Antibody Fv designs against an anti-sigma factor antagonist from Actinomycetes

Target sequence: MIFRVLSGTSPARPGEVPVVQVTGELDFHNAARLREALVAIHVDSGKGLVLDLSELTYCDSTGITVLIGVHQRAEAAGGRLVLAAMNTELSRTFAMIGLDQIFSTEPSVEGAVERLESAG

Starting Fv, numbered sequentially along each chain: VH: QVQLQQPGAELVKPGASVKMSCKASGYTEDIVRDTWVKQRPGQGLEWIGDILSLIGLTNYNEKFKSKATLTVDTSSSTAYMQLRSLTSEDSAVYYCARLEIRFDKFLEEIDYWGQGTSVTVSS VL: DIVLTQSPVSLAVSLGQRATISCRASESIDPDLPGQFYWYQQKPGQAPKLLIYRTSNLQSGIPARFSGSGSRTDFTLTIHPVEADDVATYYCQQRNGRGKTFGGGTKLEIK

The two are predicted to dock like this:
């Protein structure tokens, strides 16, 4: 069980969409680390945030609560959270709960970034 | 282990509204979705809508969008459904049900049902 | 909206034999897409009880003589061997995260 949060693209430039990779299992033990990492990345540009979930293998209810909080924060800043590259099983779980009505998703990180850049 | 408690019967007049409760006893920590189902006498099951208790997100059957309003009070573990502008076609048993999804490595679905509230609309 | 058509409407089966209940969806239920298939049992005067979730998974406490199978548009509940306690109406249900539909029900009786 290895949990990592990696910033794929530095959010340092104004107008660029921040991309954060979440790897391993997002659960009760590590949800606070994701929350803290996302504060440090500073999502105030109004462009939103991409979470690269390509290496995420598991997410429990605590992890989902963190994702909902990030979604709400991005919307409050005038942007949007996009979840990129979720595996099939995780996507199915999210849809069964109804979270696909809340979260924007894209099959690839590139598509997620393009979506946010074109929306303004 | 989880039990959903519903009032047994409601007698109401046409044109009125009724608000019925679904109180969960026993403790649940997982994400839950509370669902409401209608069943007229001698007929099948009809989905009204559901509500995700974590954030209050609702989904309604289009047929019931103007008829029903779903809410939750998480502090009391109680879901509510209000039916408005009642007619004789609203006379039915109304069930609440709760889907719990346990997010462990085995991912289980657990489905609890109340015993239903019998609503009779008569003048 | 997805329409679920159950067949037969009623079924009489001898004790110990096999009961087969079919449910056809008007649109494909793909396991790789939002949407899943469920089976319920309802006895008179009682709330429905979940038997099978996600097509073929047996709910805890349900006897192994109940099984579910199917894919896309065609789904089946099988009861073998049928016992007296199985007299009930059975409903299929699909869920797609935004909505749910039930089939019309199949009444099972002992011959």
């Amino acid at each position: 069980m290895i949990f990592r949060v990696l910033s794929g693209t530095s959010p340092a430039r104004p107008g660029e969409v921040p991309v954060v990779q979440v790897t391993g299992e997002l659960d009760f033990h590590n949800a606070a680390r994701l929350r803290e990492a996302l504060v440090a990345i500073h999502v105030d540009s109004g462009k939103g945030l991409v979470l690269d979930l390509s290496e995420l293998t598991y997410c429990d209810s605590t992890g989902i609560t963190v994702l909902i909080g990030v979604h709400q924060r991005a919307e409050a800043a005038g942007g949007r959270l996009v979840l990129a590259a979720m595996n099939t099983e995780l996507s199915r779980t999210f849809a069964m709960i109804g979270l696909d009505q809340i979260f924007s998703t894209e099959p690839s990180v590139e598509g997620a970034v393009e979506r946010l850049e074109s929306a303004g | 282990q989880v039990q959903l408690q519903q009032p047994g019967a409601e007698l109401v007049k046409p044109g009125a509204s009724v608000k019925m409760s679904c109180k969960a006893s026993g403790y649940t920590e997982d994400i839950v979705r509370d669902t409401w189902v209608k069943q007229r006498p001698g007929q099948g099951l009809e989905w009204i809508g559901d509500i995700l208790s974590l954030i209050g997100l609702t989904n309604y059957n289009e047929k019931f969008k103007s008829k029903a309003t779903l809410t939750v009070d998480t502090s009391s573990s109680t879901a509510y459904m209000q039916l408005r502008s009642l007619t004789s076609e609203d006379s039915a048993v109304y069930y609440c049900a709760r889907l719990e999804i346990r997010f462990d490595k085995f991912l289980e679905e657990i489905d609890y049902w109340g015993q239903g509230t019998s609503v009779t609309v008569s003048s | 909206d997805i329409v679920l058509t159950q067949s037969p409407v009623s079924l009489a089966v001898s004790l110990g034999q096999r009961a087969t209940i079919s449910c056809r969806a008007s649109e494909s239920i793909d396991p790789d897409l939002p949407g899943q298939f469920y089976w319920y049992q309802q006895k008179p005067g009682q709330a429905p009880k979940l038997l099978i979730y996600r097509t073929s998974n047996l709910q805890s406490g349900i006897p192994a003589r109940f099984s579910g199978s199917g894919s896309r548009t065609d789904f089946t509940l099988t009861i073998h061997p049928v016992e007296a306690d199985d007299v009930a109406t059975y409903y299929c249900q699909q869920r797609n995260g935004r909505g749910k539909t039930f089939g019309g029900g199949t009444k099972l009786e002992i011959k």

All structures and binding effects here are computed predictions, plausible perhaps, but never measured.

1. Carrying tyrosine in place of VH Phe103, the binder is predicted to bind more weakly than the starting design, which remains the running best. The CDR-H3 phenylalanine lies against the target's Asp60, Ser61, Ile64, Thr93 and Ile97, while the variant cannot be placed reliably. The added hydroxyl may lack room or a polar partner there.

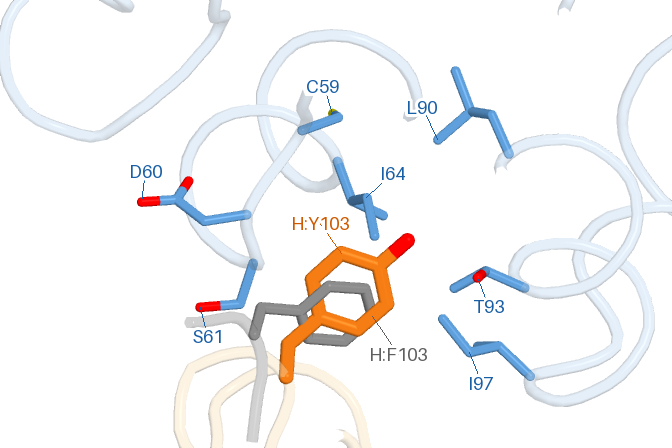
Tyrosine in place of VH Phe103 near the target's Ser61, Ile64 and Ile97, with the old side chain gray, the new one orange and target residues blue. In every panel, a dashed line is a polar contact in that particular model; the text counts only contacts that most of the models share.

2. Phenylalanine in place of VH Ile101 makes predicted binding much stronger, and the change is kept. Isoleucine touches the target's Met96 and Ile97, the ring only Ile97. VH Glu109 also leaves Met96, and the backbones of VH Phe103 and VL Pro31 lose hydrogen bonds. These contacts do not explain the gain, though a broad ring may cover Ile97 better.

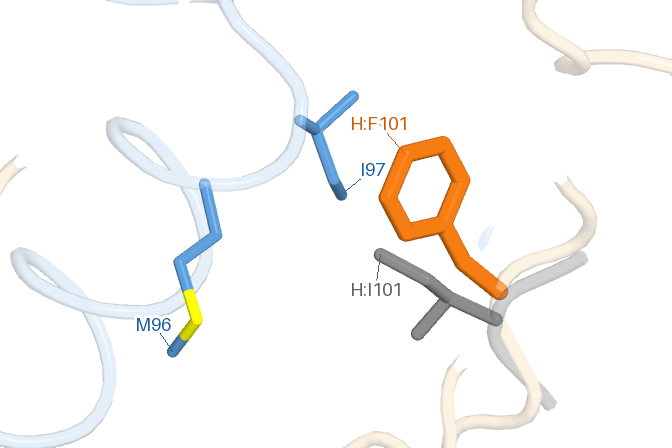
Phenylalanine in place of VH Ile101, beside the target's Met96 and Ile97.

3. The variant with valine in place of VH Leu52 and arginine in place of VH Ile55, set against the running best, is expected to bind far more weakly. Before the changes, Leu52 grazes the target's Ile97, Leu99 and Ile102, and Ile55 rests on Ile102; afterwards the docking is uncertain. Shortening one side chain or bringing charge to this nonpolar patch could be responsible.

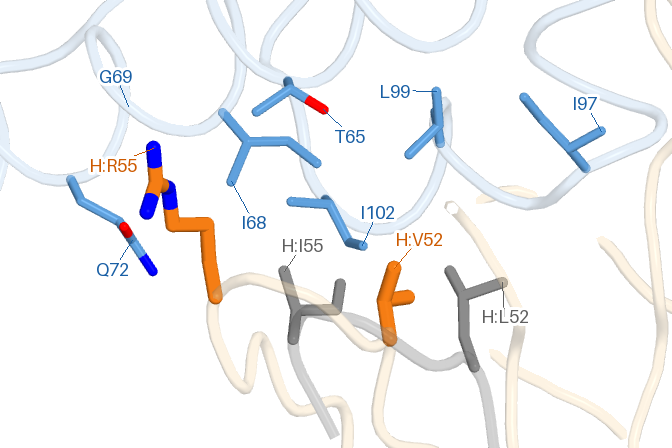
Valine and arginine in place of VH Leu52 and Ile55, near the target's Ile68, Leu99 and Ile102.

4. A binder with glutamine in place of VH Ile31, leucine in place of VH Asn59 and tyrosine in place of VH Leu107 falls far below the running best in predicted binding. Ile31 and Leu107 had covered the target's Ile64 and Met96, and Asn59 had hydrogen-bonded to its Gln101. No dependable complex emerges, and the changes cannot be judged separately.

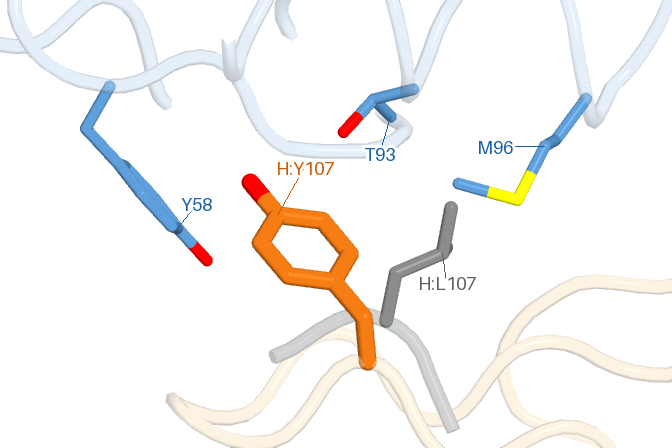
Tyrosine in place of VH Leu107, overlaid on the earlier pose near the target's Thr93 and Met96.

5. With valine in place of VH Leu54, arginine in place of VH Phe101, isoleucine in place of VH Phe103 and lysine in place of VL Gly97, the predicted hold on the target loosens sharply. The binding position becomes unclear. Leu54 had met the target's Thr65 and Ile68, and both rings its Ile97, so charge at VH 101 is one plausible cause.

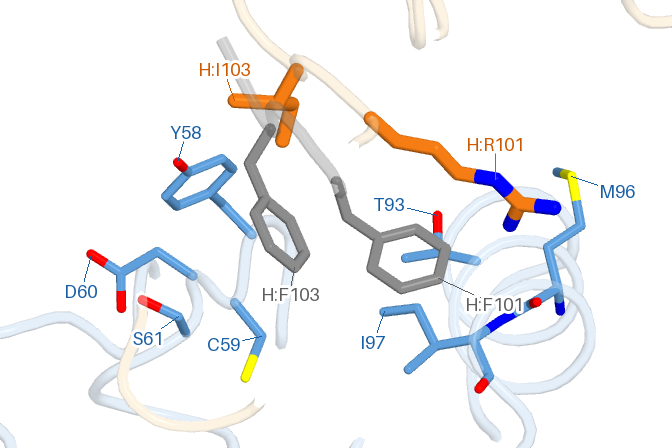
Arginine and isoleucine in place of VH Phe101 and Phe103, overlaid on the earlier pose near the target's Ser61 and Ile97.

6. Carrying glutamate in place of VH Asp104 and isoleucine in place of VH Leu107, the binder roughly matches the running best in predicted strength and is not adopted. Either acid only skims the target's Tyr58. Isoleucine keeps the contact with its Met96 and adds Thr93. Both changes preserve side-chain character, which probably explains the tolerance.

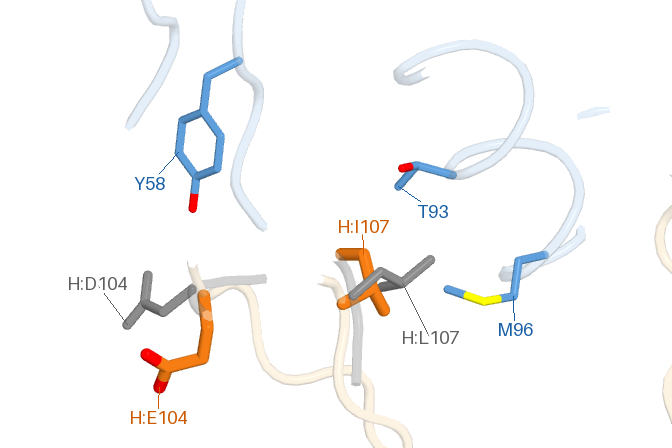
Glutamate and isoleucine in place of VH Asp104 and Leu107, with the target's Tyr58, Thr93 and Met96.

7. Valine in place of VH Ile55, arginine in place of VH Asp104, proline in place of VL Leu33 and tyrosine in place of VL Gly97 make predicted binding stronger, and all are kept. Valine retains the target's Ile102 and adds Ile68, while arginine remains marginal to its Tyr58. Neither new VL residue stays in touch with the target, although Leu33 had met its Arg92 and Ala95. Valine's nonpolar fit may help, but it is not tested alone.

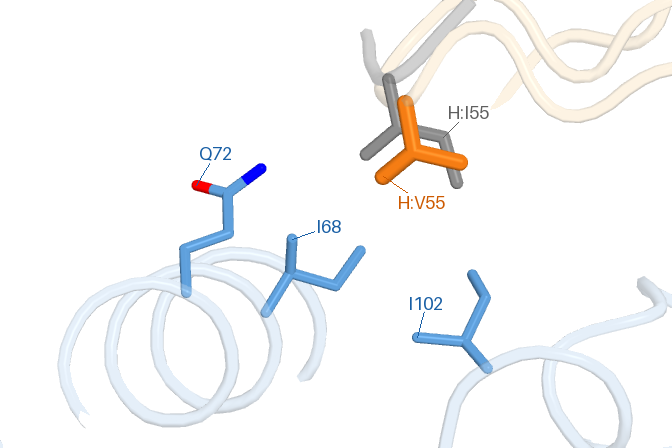
Valine in place of VH Ile55, with the target's Ile68, Gln72 and Ile102.

8. Next come isoleucine in place of VH Leu57, tryptophan in place of VH Asn59, proline in place of VH Phe101 and tyrosine in place of VH Arg104: the variant is predicted to bind far more weakly than the running best. On the target, isoleucine trades Gln101 for Ile102, tryptophan adds Gly98 and still hydrogen-bonds to Gln101, proline touches Ile97, and tyrosine meets Tyr58. Contacts explain little here, though VH Leu54 loses the target's Ile68 and the ring favored in trial 2 is gone.

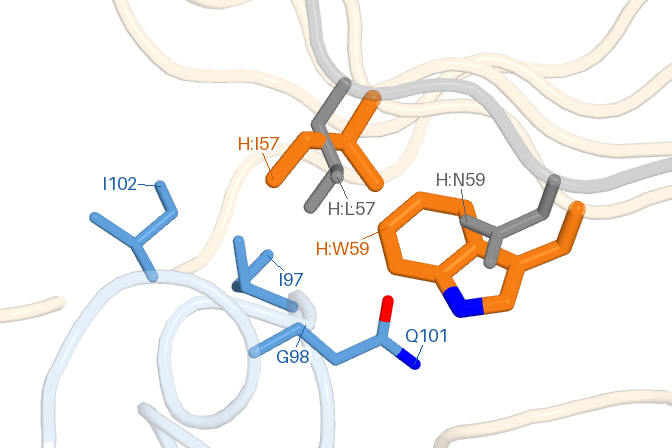
Isoleucine and tryptophan in place of VH Leu57 and Asn59, near the target's Gly98, Gln101 and Ile102.

9. The design with glycine in place of VH Leu52 and glutamine in place of VL Pro31 trails the running best badly in modelled binding and has no reliable placement. Leu52 had only brushed the target's Leu99 and Ile102, and Pro31 its Arg92. Both changes can make loops more flexible, and glycine may also leave a cavity.

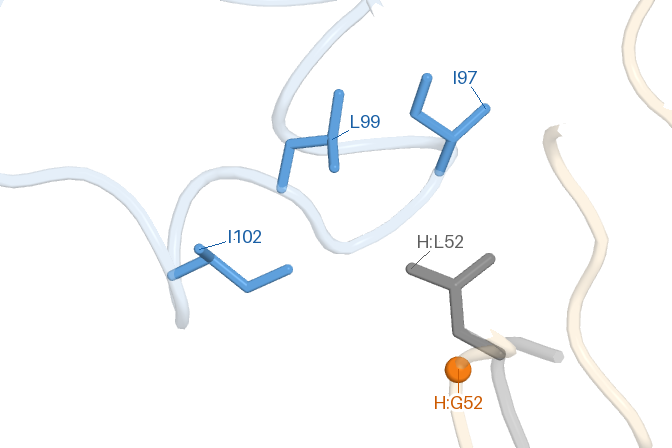
Glycine in place of VH Leu52, near the target's Ile97, Leu99 and Ile102.

10. With lysine in place of VH Leu52, the computed hold loosens greatly. Lysine reaches the target's Gly98 and Ile102 and hydrogen-bonds to its Gln101, while VH Asn59 loses that bond. A salt bridge also appears between VL Asp32 and the target's Arg92. Burying charge where leucine sat probably costs more than these contacts repay.

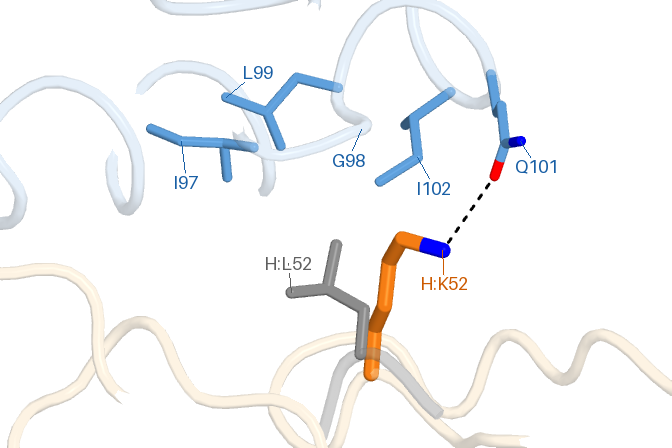
Lysine in place of VH Leu52, with the target's Gly98, Gln101 and Ile102.

11. Carrying aspartate in place of VL Pro31, glycine in place of VL Pro34 and tyrosine in place of VL Lys100, the binder is predicted to bind about as well as the running best, which stays. Aspartate loses a faint contact with the target's Arg92, glycine only skims the Ala95 that proline rested on, and VL 100 makes no lasting contact either way. These positions seem to contribute little.

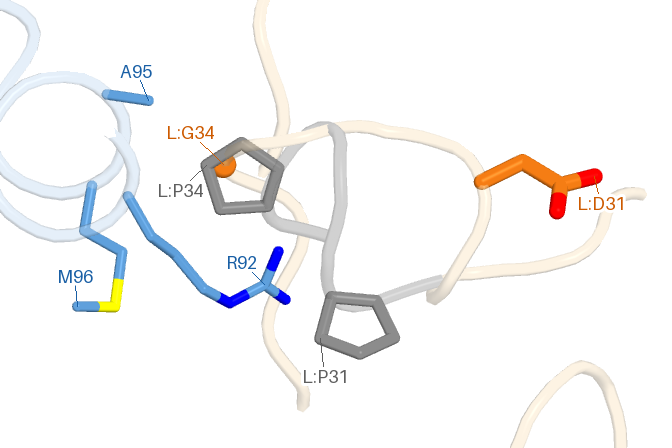
Aspartate and glycine in place of VL Pro31 and Pro34, near the target's Arg92, Ala95 and Met96.

12. In VH, lysine in place of Ile31, alanine in place of Arg33, leucine in place of Phe101 and tryptophan in place of Phe103 make predicted binding weaker. Position 31 loses the target's Ser61 and Ile64, and position 33 its hydrogen bond to the target's Ile97 backbone. The binder shifts, bringing leucine to the target's Ser61, Ile64 and Thr93 and tryptophan to its Leu56 through Cys59 and Asn87. New backbone hydrogen bonds apparently fail to compensate.

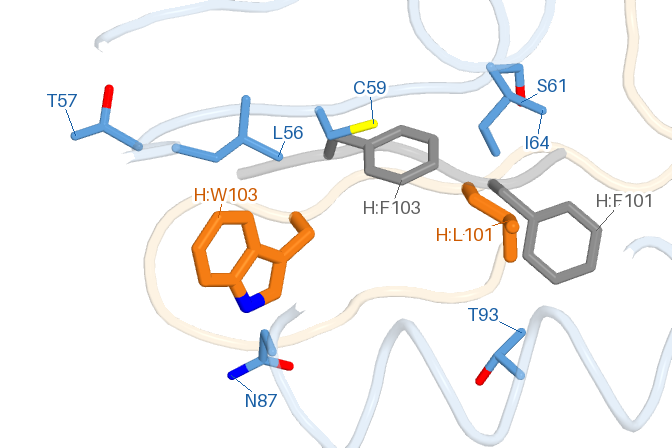
Leucine and tryptophan in place of VH Phe101 and Phe103, with the old binder overlaid on the new pose near the target's Cys59, Ser61 and Ile64.

13. The VL variant with valine in place of Thr55, lysine in place of Arg95 and proline in place of Arg98 is predicted to bind more tightly than the running best, and replaces it. None of these positions contacts the target steadily, before or after. Elsewhere, VL Asp32 forms a salt bridge with the target's Arg92, VL Pro33 meets its Ala95, and VH Leu107 its Ile97. The effect is presumably indirect, perhaps through loop shape.

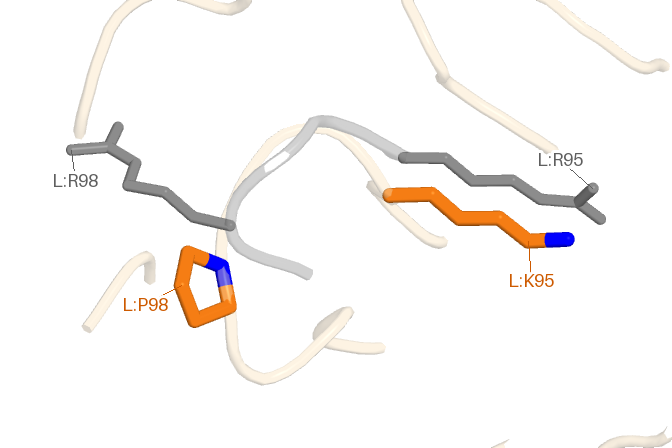
Lysine and proline in place of VL Arg95 and Arg98, with no target residue close enough to draw.

14. A binder with serine in place of VH Arg104, tryptophan in place of VH Leu107 and threonine in place of VL Pro34 lags far behind the running best in expected binding. Leucine had spanned the target's Thr93, Met96 and Ile97, but tryptophan keeps only Met96. Serine and threonine lose contact with its Tyr58 and Met96, respectively. VH 107 may be too confined for a ring, consistent with trial 4, though neither trial isolates it.

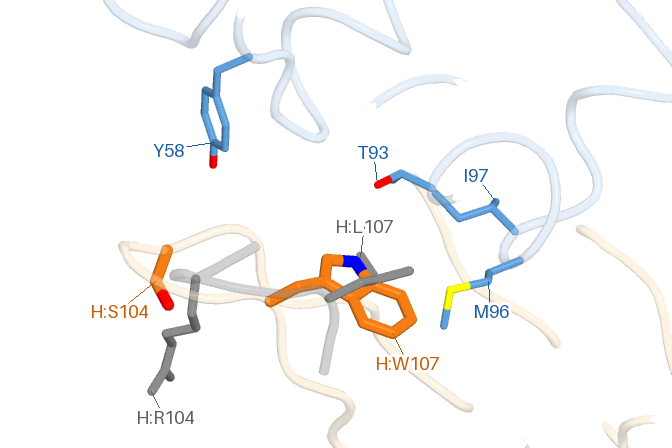
Serine and tryptophan in place of VH Arg104 and Leu107, with the target's Tyr58, Thr93, Met96 and Ile97.

15. With lysine in place of VH Leu54, valine in place of VH Phe101, serine in place of VH Phe103 and leucine in place of VL Pro33, the modelled hold loosens severely. No clear docking remains. The old residues had covered the target's Ile64, Ile68, Ala95 and Ile97, so removing much nonpolar surface at once is a likely cause.

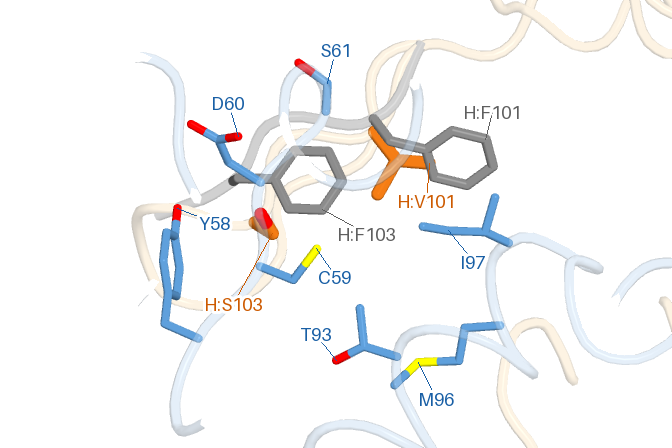
Valine and serine in place of VH Phe101 and Phe103, overlaid on the earlier pose near the target's Ser61 and Ile97.

16. Carrying isoleucine in place of VH Leu54 and valine in place of VH Phe103, the binder is predicted to bind more strongly than the running best, and both changes are kept. On the target, isoleucine keeps Ile68, gives up Thr65 and hydrogen-bonds to Gln72 through its own backbone. Valine keeps Asp60, Ser61 and Ile64, trades Ile97 for Thr93 and gains a backbone-to-backbone hydrogen bond with Ser61. VH Asn59 loses its bond to the target's Gln101. A compact nonpolar residue may let CDR-H3 approach more closely, but the changes share the credit.

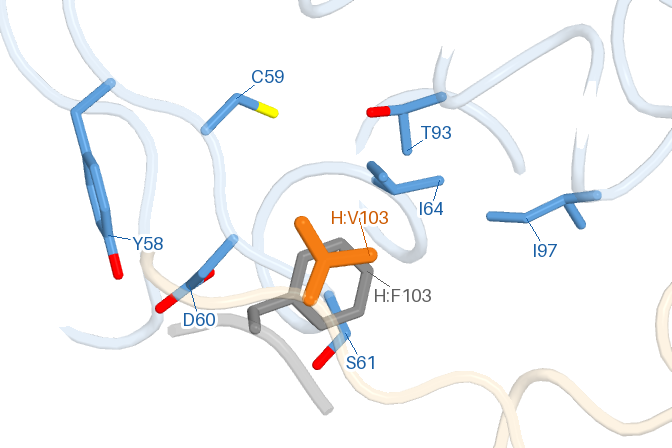
Valine in place of VH Phe103, with the target's Asp60, Ser61, Ile64 and Thr93.

17. Glycine in place of VH Leu52, leucine in place of VH Val55 and glycine in place of VH Asn59 make predicted binding much weaker. The glycines lose Leu52's contact with the target's Leu99 and Asn59's light touch on its Gln101. The new leucine adds the target's Ile68 and Gln72 to Ile102, apparently without offsetting the loss. As in trials 3, 9 and 10, replacing Leu52 accompanies a large drop.

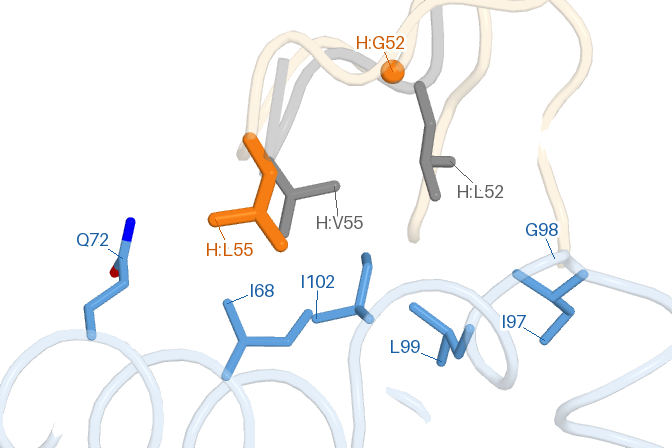
Glycine and leucine in place of VH Leu52 and Val55, near the target's Ile68, Leu99 and Ile102.

The best design overall comes from trial 16 and includes the changes from trials 2, 7 and 13. It has a confidently modelled interface and is predicted to bind far better than the start.

Final sequence: VH: QVQLQQPGAELVKPGASVKMSCKASGYTEDIVRDTWVKQRPGQGLEWIGDILSIVGLTNYNEKFKSKATLTVDTSSSTAYMQLRSLTSEDSAVYYCARLEFRVRKFLEEIDYWGQGTSVTVSS VL: DIVLTQSPVSLAVSLGQRATISCRASESIDPDPPGQFYWYQQKPGQAPKLLIYRVSNLQSGIPARFSGSGSRTDFTLTIHPVEADDVATYYCQQKNYPGKTFGGGTKLEIK

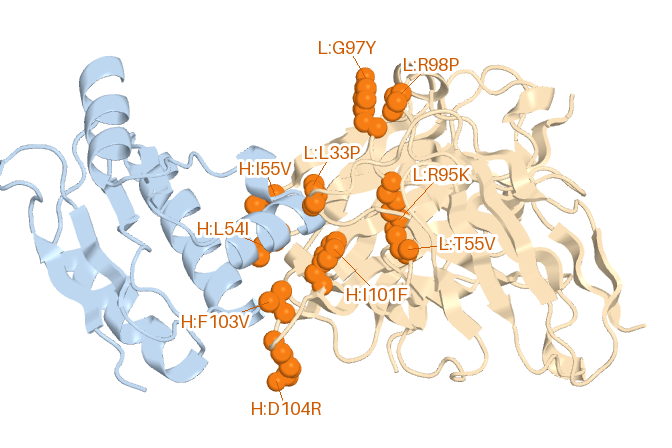
The final complex, with the target pale blue, the binder pale orange and side chains that differ from the start as orange spheres.

The predictions favor nonpolar cover for the target's helical Ile64, Ile68, Met96, Ile97, Leu99 and Ile102. The clearest preferences are phenylalanine at VH 101, against Ile97, and leucine at VH 52, against Leu99. Aliphatic residues at VH 31, 54, 55, 57 and 107 supply much of the rest, and valine suits VH 103, at least alongside VH Ile54. Polar contacts complete the fit: VH Arg33 with the target's Ile97 backbone, VL Asp32 with its Arg92, and the backbones of VH 103 and 54 with its Ser61 and Gln72.

The predictions disfavor lysine at VH 52 and tyrosine at VH 103. On weaker evidence from combined changes, they also argue against shrinking VH Leu52, putting charge at VH 31, 54, 55 or 101, and placing a large ring at VH 107.